# Nanobody replacements at the helix and strand site of a putative nickel-responsive regulator

A helical tryptophan marks this site on a putative nickel-responsive regulator from the TACK group, where a nanobody meets helices rich in lysine and the edge of a strand. All structures and effects described here are computed predictions, and none has been measured in an experiment.

Target sequence: MPGVIRFGVSLPSDVAREFDEVISKVGYKNRSKAILDAVKSFLADLKWTMGGSERVVGSLSFLYDHGVKGLEDYLTDIEHGFRSIITAVLHIHVTDRICHKIIAVEGPAEEIKKLALKIASKKGVEQLKVNVATI

Starting nanobody: QVQLQESGGGLVQPGGSLRLSCAASGRIDPGDDMSWFRQAPGKEREFVATAGISPDNTFYADSVQGRFTVSRDNAKNTVYLQMNSLKPEDTAVYYCAIVSTIGGIVKVPYWGQGTQVTVSS

This is the structural model for those sequences.
């Protein structure tokens, strides 16, 4: 039987109260299971942000202002430069100025991180979310 | 709040070297990177290099790979950029930044004031 490690944590009381309320409503029977799931999710986020050679699959999702000068050309150039890891691109017009782009990716985590940094640092790009899993 | 102060910029001849540093005041979360960006005259700001808290967690823009080295002193909350084999196209204002990826959201909440690097004969 695998062993367990026990330790204590301190949280601001408002955060702890909200945590307990939400996990109860969702159906968690105890904090330990909920914390385990939260820790596993957090570890997955940390691993991809380390930018190693581990292969991942997933997506980058962001909004951008179509009217920002040069941004469309920049995004097009980035997509060409990263075509070895890009498997699909979805482009959605949300308003006359705002577009939603979803870029499906598969490849080394370090390449996905480079792509994300190039997109997120550009003026006119908002809400860049990276959702990846290891394979 | 985090404040970032770059130093080490200057005028250098092609083929020369410079070392930039950036000191952060305040707390940096362990999952955040300290990164370098640059903006050449008339161009958009572009990514140069980033350093995570682990020494092995570094990566670079293709244009600087093999010429620039980023490193980080976590005890001093300071990131460095060693720039070798400098070219005229490396001329830019170099900015230090904090990059957060917590929760899968990628953002750059803090920017430095920038330091000028000019590569000219």
């Amino acid at each position: 039987m695998p062993g367990v490690i026990r330790f204590g944590v301190s949280l601001p009381s408002d955060v702890a109260r909200e945590f307990d309320e939400v996990i109860s409503k969702v159906g968690y029977k105890n904090r330990s299971k909920a914390i385990l799931d939260a820790v596993k999710s957090f570890l997955a986020d940390l691993k991809w942000t380390m930018g190693g050679s581990e292969r991942v699959v997933g997506s980058l999702s962001f909004l951008y202002d179509h009217g920002v000068k040069g941004l469309e050309d920049y995004l097009t150039d980035i997509e060409h430069g990263f075509r070895s890891i890009i498997t699909a691109v979805l482009h959605i017009h949300v308003t006359d100025r705002i577009c939603h782009k979803i870029i499906a990716v598969e490849g080394p985590a370090e390449e996905i991180k480079k792509l994300a940094l190039k997109i997120a640092s550009k003026k006119g790009v908002e809400q860049l979310k990276v959702n990846v899993a290891t394979i | 709040q985090v404040q970032l102060q770059e130093s080490g910029g200057g005028l250098v001849q092609p083929g020369g070297s410079l070392r930039l540093s950036c000191a952060a005041s305040g707390r940096i979360d362990p999952g955040d990177d300290m990164s370098w960006f640059r903006q050449a005259p008339g161009k958009e700001r572009e990514f140069v290099a980033t350093a995570g808290i682990s020494p092995d967690n570094t990566f670079y823009a293709d244009s600087v790979q093999g010429r620039f080295t980023v490193s980080r002193d976590n005890a001093k909350n300071t990131v460095y950029l060693q720039m070798n084999s400098l070219k005229p196209e490396d001329t830019a204002v170099y900015y230090c930044a904090i990059v957060s990826t917590i929760g899968g959201i990628v953002k750059v909440p803090y920017w430095g004031q920038g330091t000028q690097v000019t590569v000219s004969s």

Numbering is sequential along each chain rather than by an antibody scheme. Replacements are always in the nanobody, and each variant is built on and compared with the working design, the best so far.

## The CDR3 strand

In G31L/G104T/I105K, the original Gly31 grazes target Leu46, Gly104 shares a backbone hydrogen bond with target Val130, and Ile105 brushes target Leu128 and Lys129. Predicted binding is reduced, and no reliable pose emerges. Threonine may disturb the backbone pairing, or the new lysine may repel Lys129.

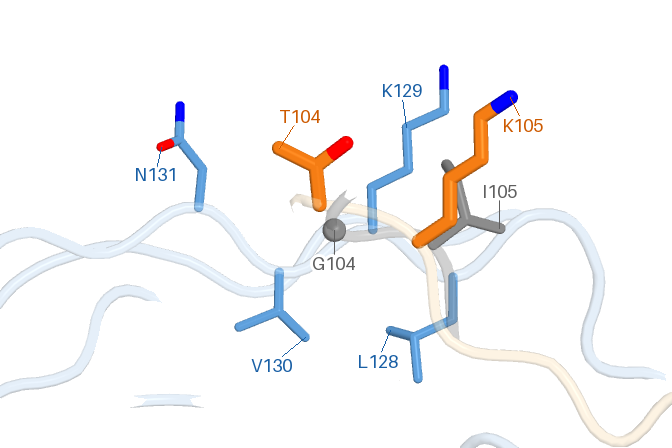
G104T and I105K are shown by target Leu128, Lys129 and Val130, with old side chains gray, new ones orange and target residues blue. The close-ups each come from a single predicted structure, whose polar contacts are dashed; the text goes by what most predictions agree on, which may be fewer bonds.

F59D/G104T/I105Y/V106K alters the same pair, plus Phe59, which lies against target Lys113, Lys114 and Leu117, and Val106, which contacts target Trp48 and Ala120 and pairs with the Leu128 backbone. The predicted loss is large. The binder's position becomes uncertain, plausibly because charges replace two hydrophobic contact residues.

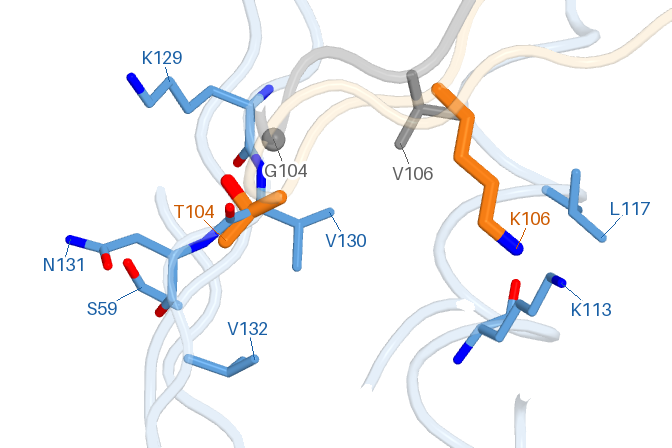
V106K and G104T, overlaid on the earlier design's pose, appear with target Leu117, Lys129 and Val130.

G31L/T101N/V106L changes Gly31 and Val106 along with Thr101, which rests on target Thr49. The modelled interface deteriorates and has no dependable geometry. Leucine favors strands less than valine does, which may matter here.

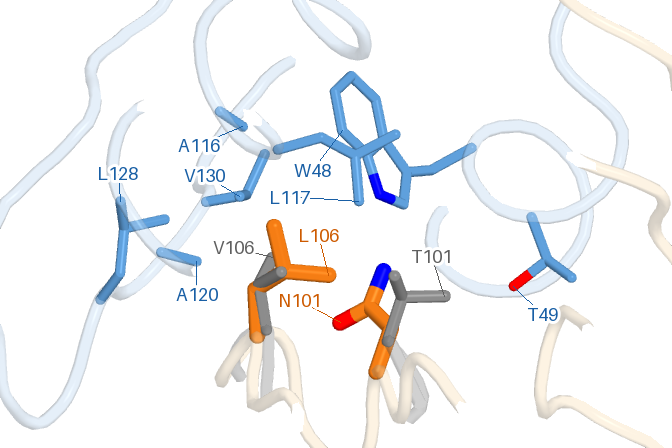
V106L and T101N are shown with target Trp48, Thr49, Ala120 and Leu128.

## The helical face around target Lys113

D33S/N57D/F59L/G103Y replaces Asp33, salt-bridged to target Lys113; Asn57, against target Met50; Phe59, on the helix; and Gly103, just within reach of target Asp45 and Lys129. Predicted binding is essentially unchanged, so the working design stays. Ser33 has no stable contact, but Asp57 takes over the salt bridge, perhaps compensating. Leu59 trades target Leu117 for Glu110, and Tyr103 only skims Asp45.

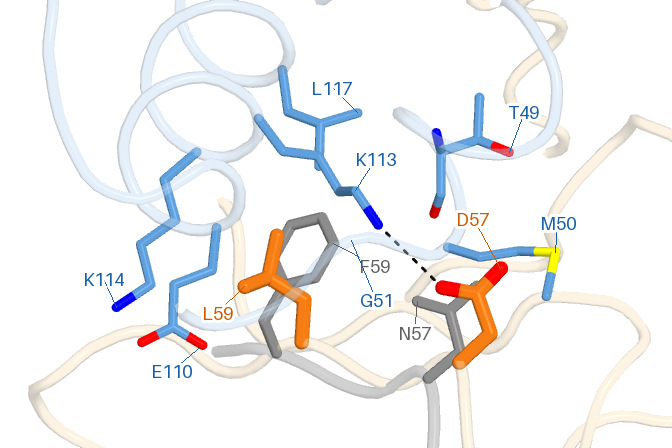
F59L and N57D are shown with target Met50, Glu110, Lys113, Lys114 and Leu117.

## Gly104 and the surrounding loops

D33S/G104F/I105L again replaces the partner of target Lys113, together with the two residues beside target Leu128 to Val130. This is predicted to diminish binding. No trustworthy complex results; the salt bridge has no substitute this time, and phenylalanine may crowd the strand.

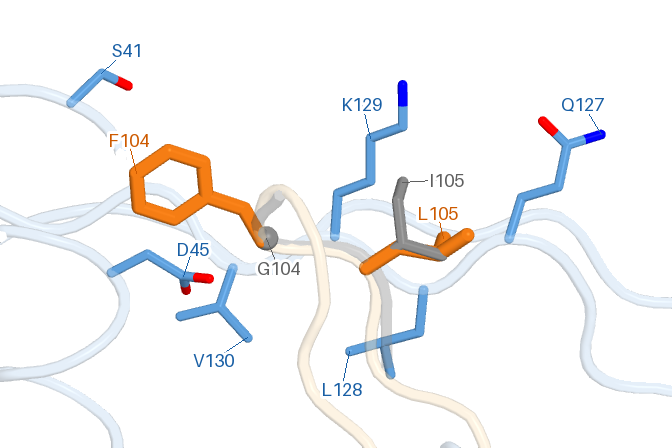
G104F and I105L are shown near target Asp45, Leu128, Lys129 and Val130.

G31E/T50M/G104W changes Gly31, by target Leu46, Gly104, at target Val130, and Thr50, which contacts target Leu117. A predicted loss follows, with the docking unresolved. Tryptophan may be too large for the strand edge, and glutamate could repel target Asp45.

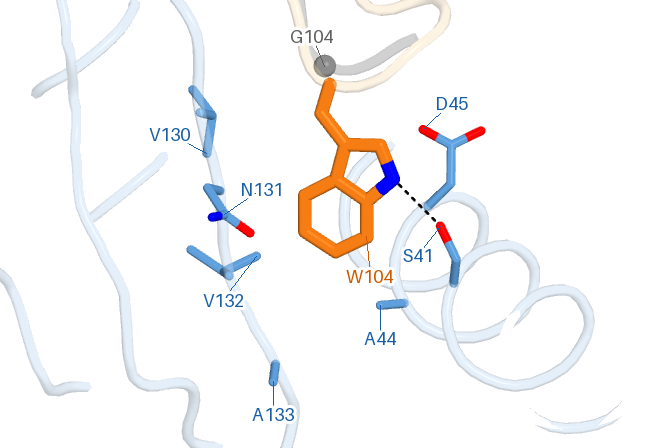
G104W is shown with target Asp45, Val130 and Asn131.

Of the residues replaced in P30I/N57Y/T58K/I102R, only Asn57 has a steady partner, target Met50. Predicted binding is reduced. With no reliable pose, the contacts offer no explanation.

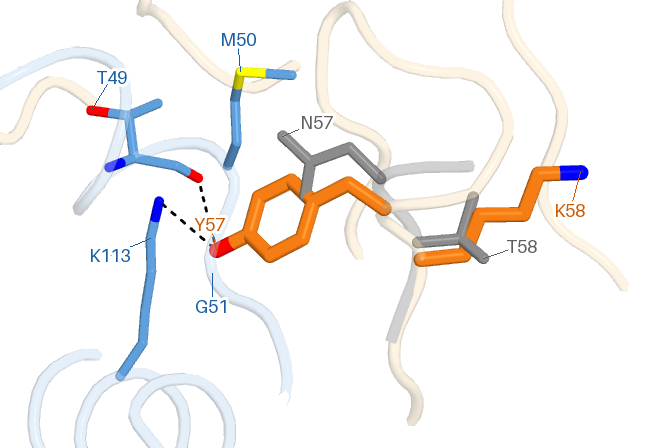
N57Y and T58K are shown by target Thr49, Met50, Gly51 and Lys113.

T50M/F59Q/V99L/I105E changes Thr50, Phe59 and Val99, all gathered around target Leu117, and the lightly engaged Ile105. The modelled interface deteriorates, leaving the binder's placement in doubt. Reshaping this hydrophobic cluster while making it more polar is a possible cause.

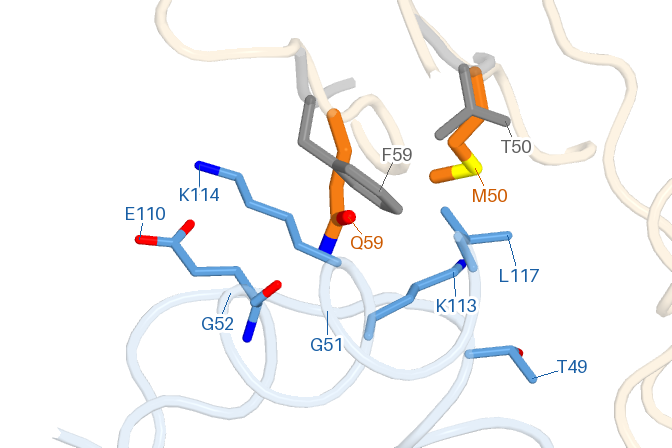
F59Q and T50M are shown with target Lys113, Lys114 and Leu117.

D33T/G103T/G104K replaces the aspartate paired with target Lys113 and both glycines near the target strand. The variant is predicted to diminish binding and yields no clear pose. Losing the salt bridge or restricting the loop's backbone could each contribute.

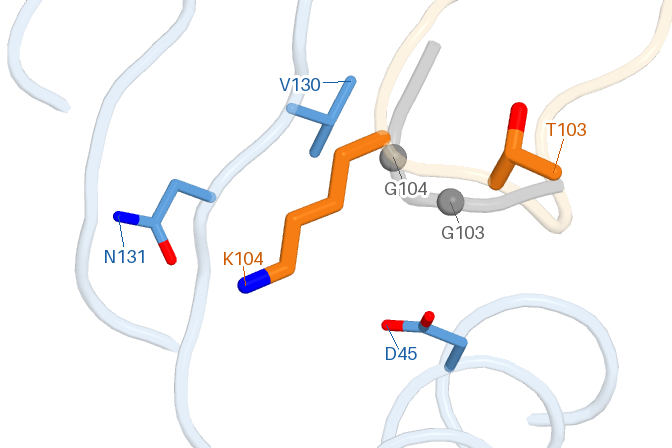
G104K and G103T are shown with target Asp45, Val130 and Asn131.

## The rim from target Phe42 to Met50

G31R/N57Y/T101S/I105Y replaces Gly31 and Ile105, which lightly touch target Leu46 and the strand respectively, and Asn57 and Thr101, which contact target Met50 and Thr49. The predicted gain is large, and this becomes the working design. Arg31 lies along target Phe42 and Leu46 and forms a salt bridge with Asp45. Tyr57 covers target Thr49, Met50 and Lys113, hydrogen-bonding to the lysine, while Tyr105 rests on target Lys129. Ser101 makes only faint contact, and the Gly103 backbone now bonds to Asp45. Larger side chains combining nonpolar surface with polar tips probably suit this mixed rim, though none can be credited individually.

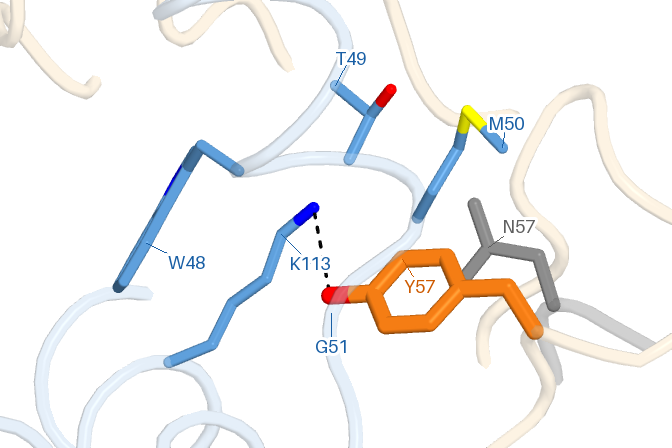
N57Y is shown with target Thr49, Met50, Gly51 and Lys113.

In S54L/S101A/Y105W/V108P, the outgoing Ser54 grazes target Met50, Ser101 skims target Asp45 and Trp48, Tyr105 contacts target Lys129, and Val108 contacts target Ser121. Predicted binding is reduced. Yet Leu54 settles on Met50, Ala101 on Trp48, and Trp105 on target Gln127 through Lys129. Pro108 hardly reaches target Ala120, binder Phe47 loses target Lys118, and binder Asp62 approaches the like charge of target Glu111. These costs may outweigh the added packing.

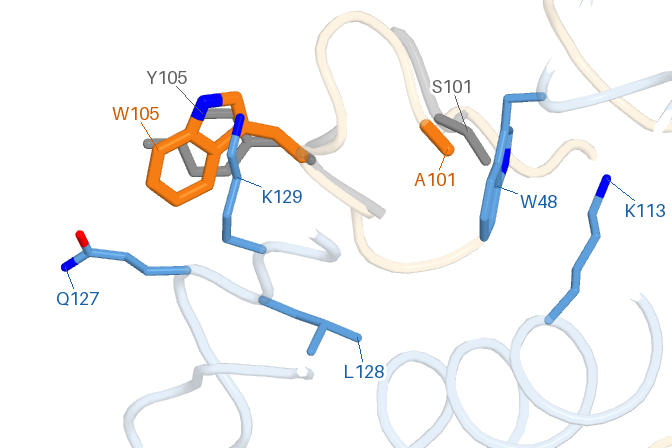
Y105W and S101A are shown with target Trp48, Gln127, Leu128 and Lys129.

P30I/D33L/I102R changes three residues that have only marginal contacts in the working design: Pro30 with target Phe42, Leu46 and Thr49, Asp33 with Thr49, and Ile102 with target Asp45. It is predicted to boost binding and is carried forward. Ile30 sits against Phe42 and Leu46, and Leu33 against target Trp48 and Thr49, while Arg102 remains peripheral. Binder Ser101 and Val106 also close on Trp48. Fuller burial of this hydrophobic patch is the likely benefit, especially as Asp33 had already lost its salt bridge. P30I, N57Y and I102R appeared earlier in a predicted loss alongside T58K, so either that lysine or the different background probably mattered.

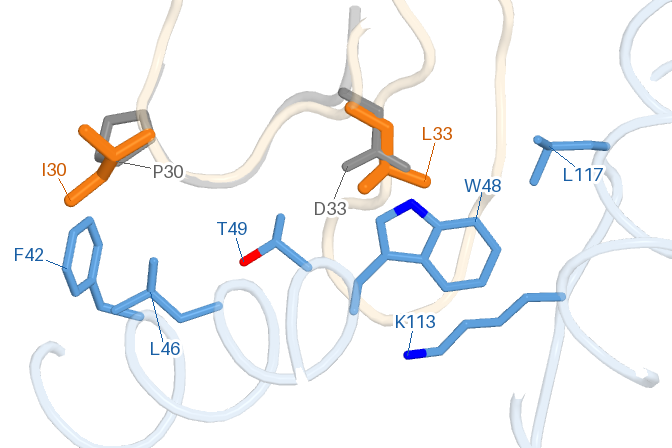
P30I and D33L are shown with target Phe42, Leu46, Trp48 and Thr49.

## CDR2 and CDR3 across the site

Y57Q/G104E/V108A replaces Tyr57, which spans target Thr49 to Gly51 and bonds to Lys113; Gly104, paired with target Val130; and Val108, on target Ala120 and Ser121. The modelled interface deteriorates sharply, and no credible pose remains. Smaller side chains at 57 and 108 may surrender packing while glutamate disturbs the strand.

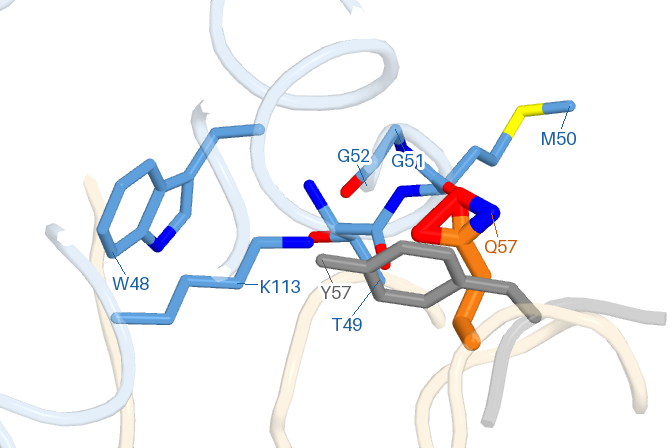
Y57Q is shown with target Thr49, Met50, Gly51 and Lys113.

L33D/S101T/Y105I restores starting residues in place of Leu33, on target Trp48 and Thr49, Ser101, on Trp48, and Tyr105, on target Gln127 and Lys129. Predicted binding is greatly reduced. Asp33 regains the salt bridge with target Lys113 and Thr101 keeps Trp48, but Ile105 only brushes the strand and binder Val106 leaves the tryptophan. The ion pair apparently cannot make up for the lost packing.

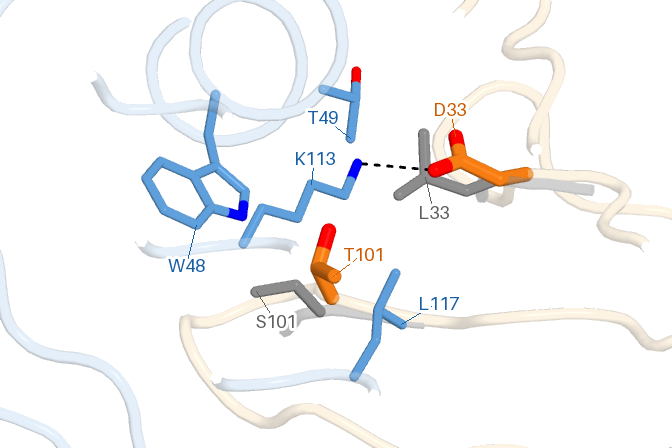
S101T and L33D are shown with target Trp48, Thr49 and Lys113.

Y57N/R102G/G103F/V106P changes Tyr57, over target Met50; Arg102, grazing target Asp45; Gly103, whose backbone bonds to Asp45 and target Lys129; and Val106, paired with target Leu128. A large predicted loss results, with no well-defined complex. Proline lacks a backbone NH and may break the strand pairing, while asparagine offers less surface than tyrosine.

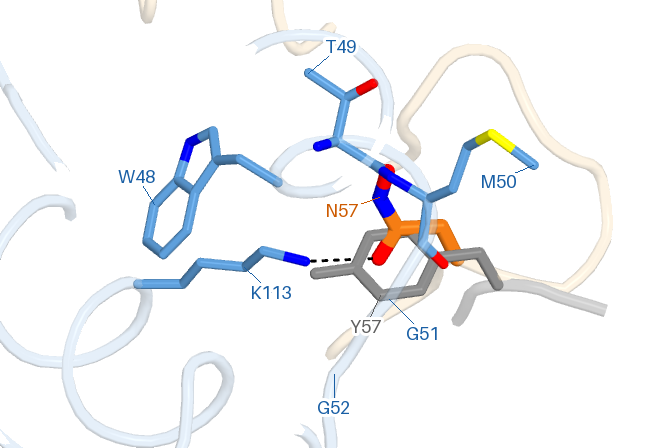
Y57N is shown with target Thr49, Met50, Gly51 and Lys113.

V99Y/G103H/Y105R replaces Val99, on target Leu117, the hydrogen-bonded Gly103, and Tyr105, on target Gln127 and Lys129. It is predicted to diminish binding strongly, and the pose is indeterminate. Tyrosine may overfill the space by Leu117, and arginine may repel Lys129.

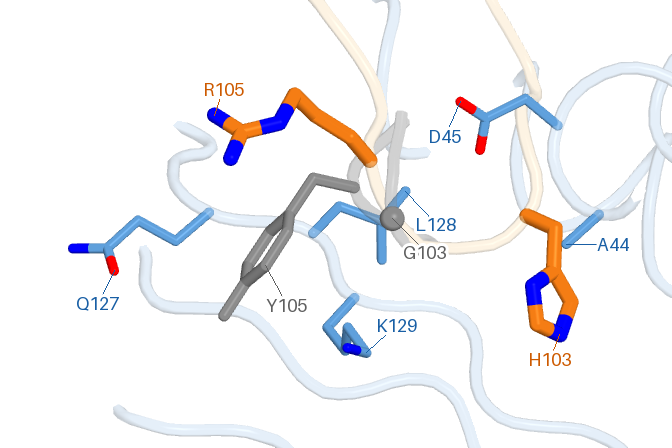
G103H and Y105R, overlaid on the earlier design's pose, appear with target Asp45, Gln127 and Lys129.

## The interface as a whole

The best design combines G31R/N57Y/T101S/I105Y with P30I/D33L/I102R. Its predicted binding is greatly improved over the start, with moderate confidence in the modelled interface.

Final nanobody: QVQLQESGGGLVQPGGSLRLSCAASGRIDIRDLMSWFRQAPGKEREFVATAGISPDYTFYADSVQGRFTVSRDNAKNTVYLQMNSLKPEDTAVYYCAIVSSRGGYVKVPYWGQGTQVTVSS

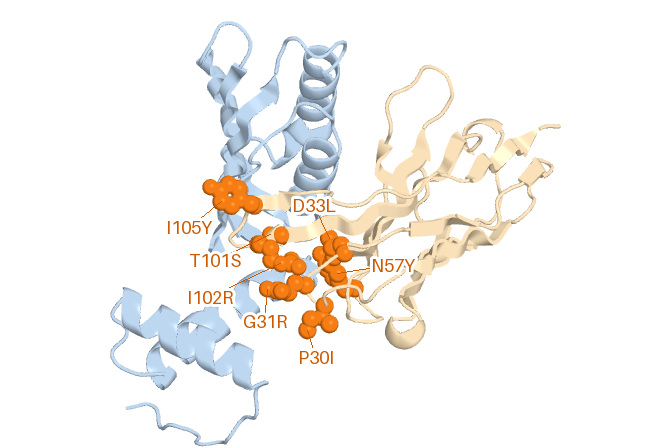
The whole final complex is shown with the target pale blue, the binder pale orange and side chains that differ from the start as orange spheres.

The predictions favor aliphatic residues at binder positions 30 and 33 to cover target Phe42, Leu46 and Trp48, and arginine at 31 to reach target Asp45. They favor tyrosine at 57, against target Met50 and Lys113, and at 105, along target Lys129. Binder Phe47, Phe59 and Val99 enclose target Leu117, while Val108 meets target Ala120 and Ser121. At the strand edge, binder Gly103, Gly104 and Val106 supply backbone hydrogen bonds.

Every variant replacing Gly104 or Val106 brings a predicted loss, as does every one with a charge at 105 or proline at 106 or 108, so these changes are best avoided. Because replacements always come in groups, such preferences remain inferences. Overall, the predictions favor preserving the strand pairing and adding hydrophobic cover along the rim, even where that forgoes a salt bridge to target Lys113.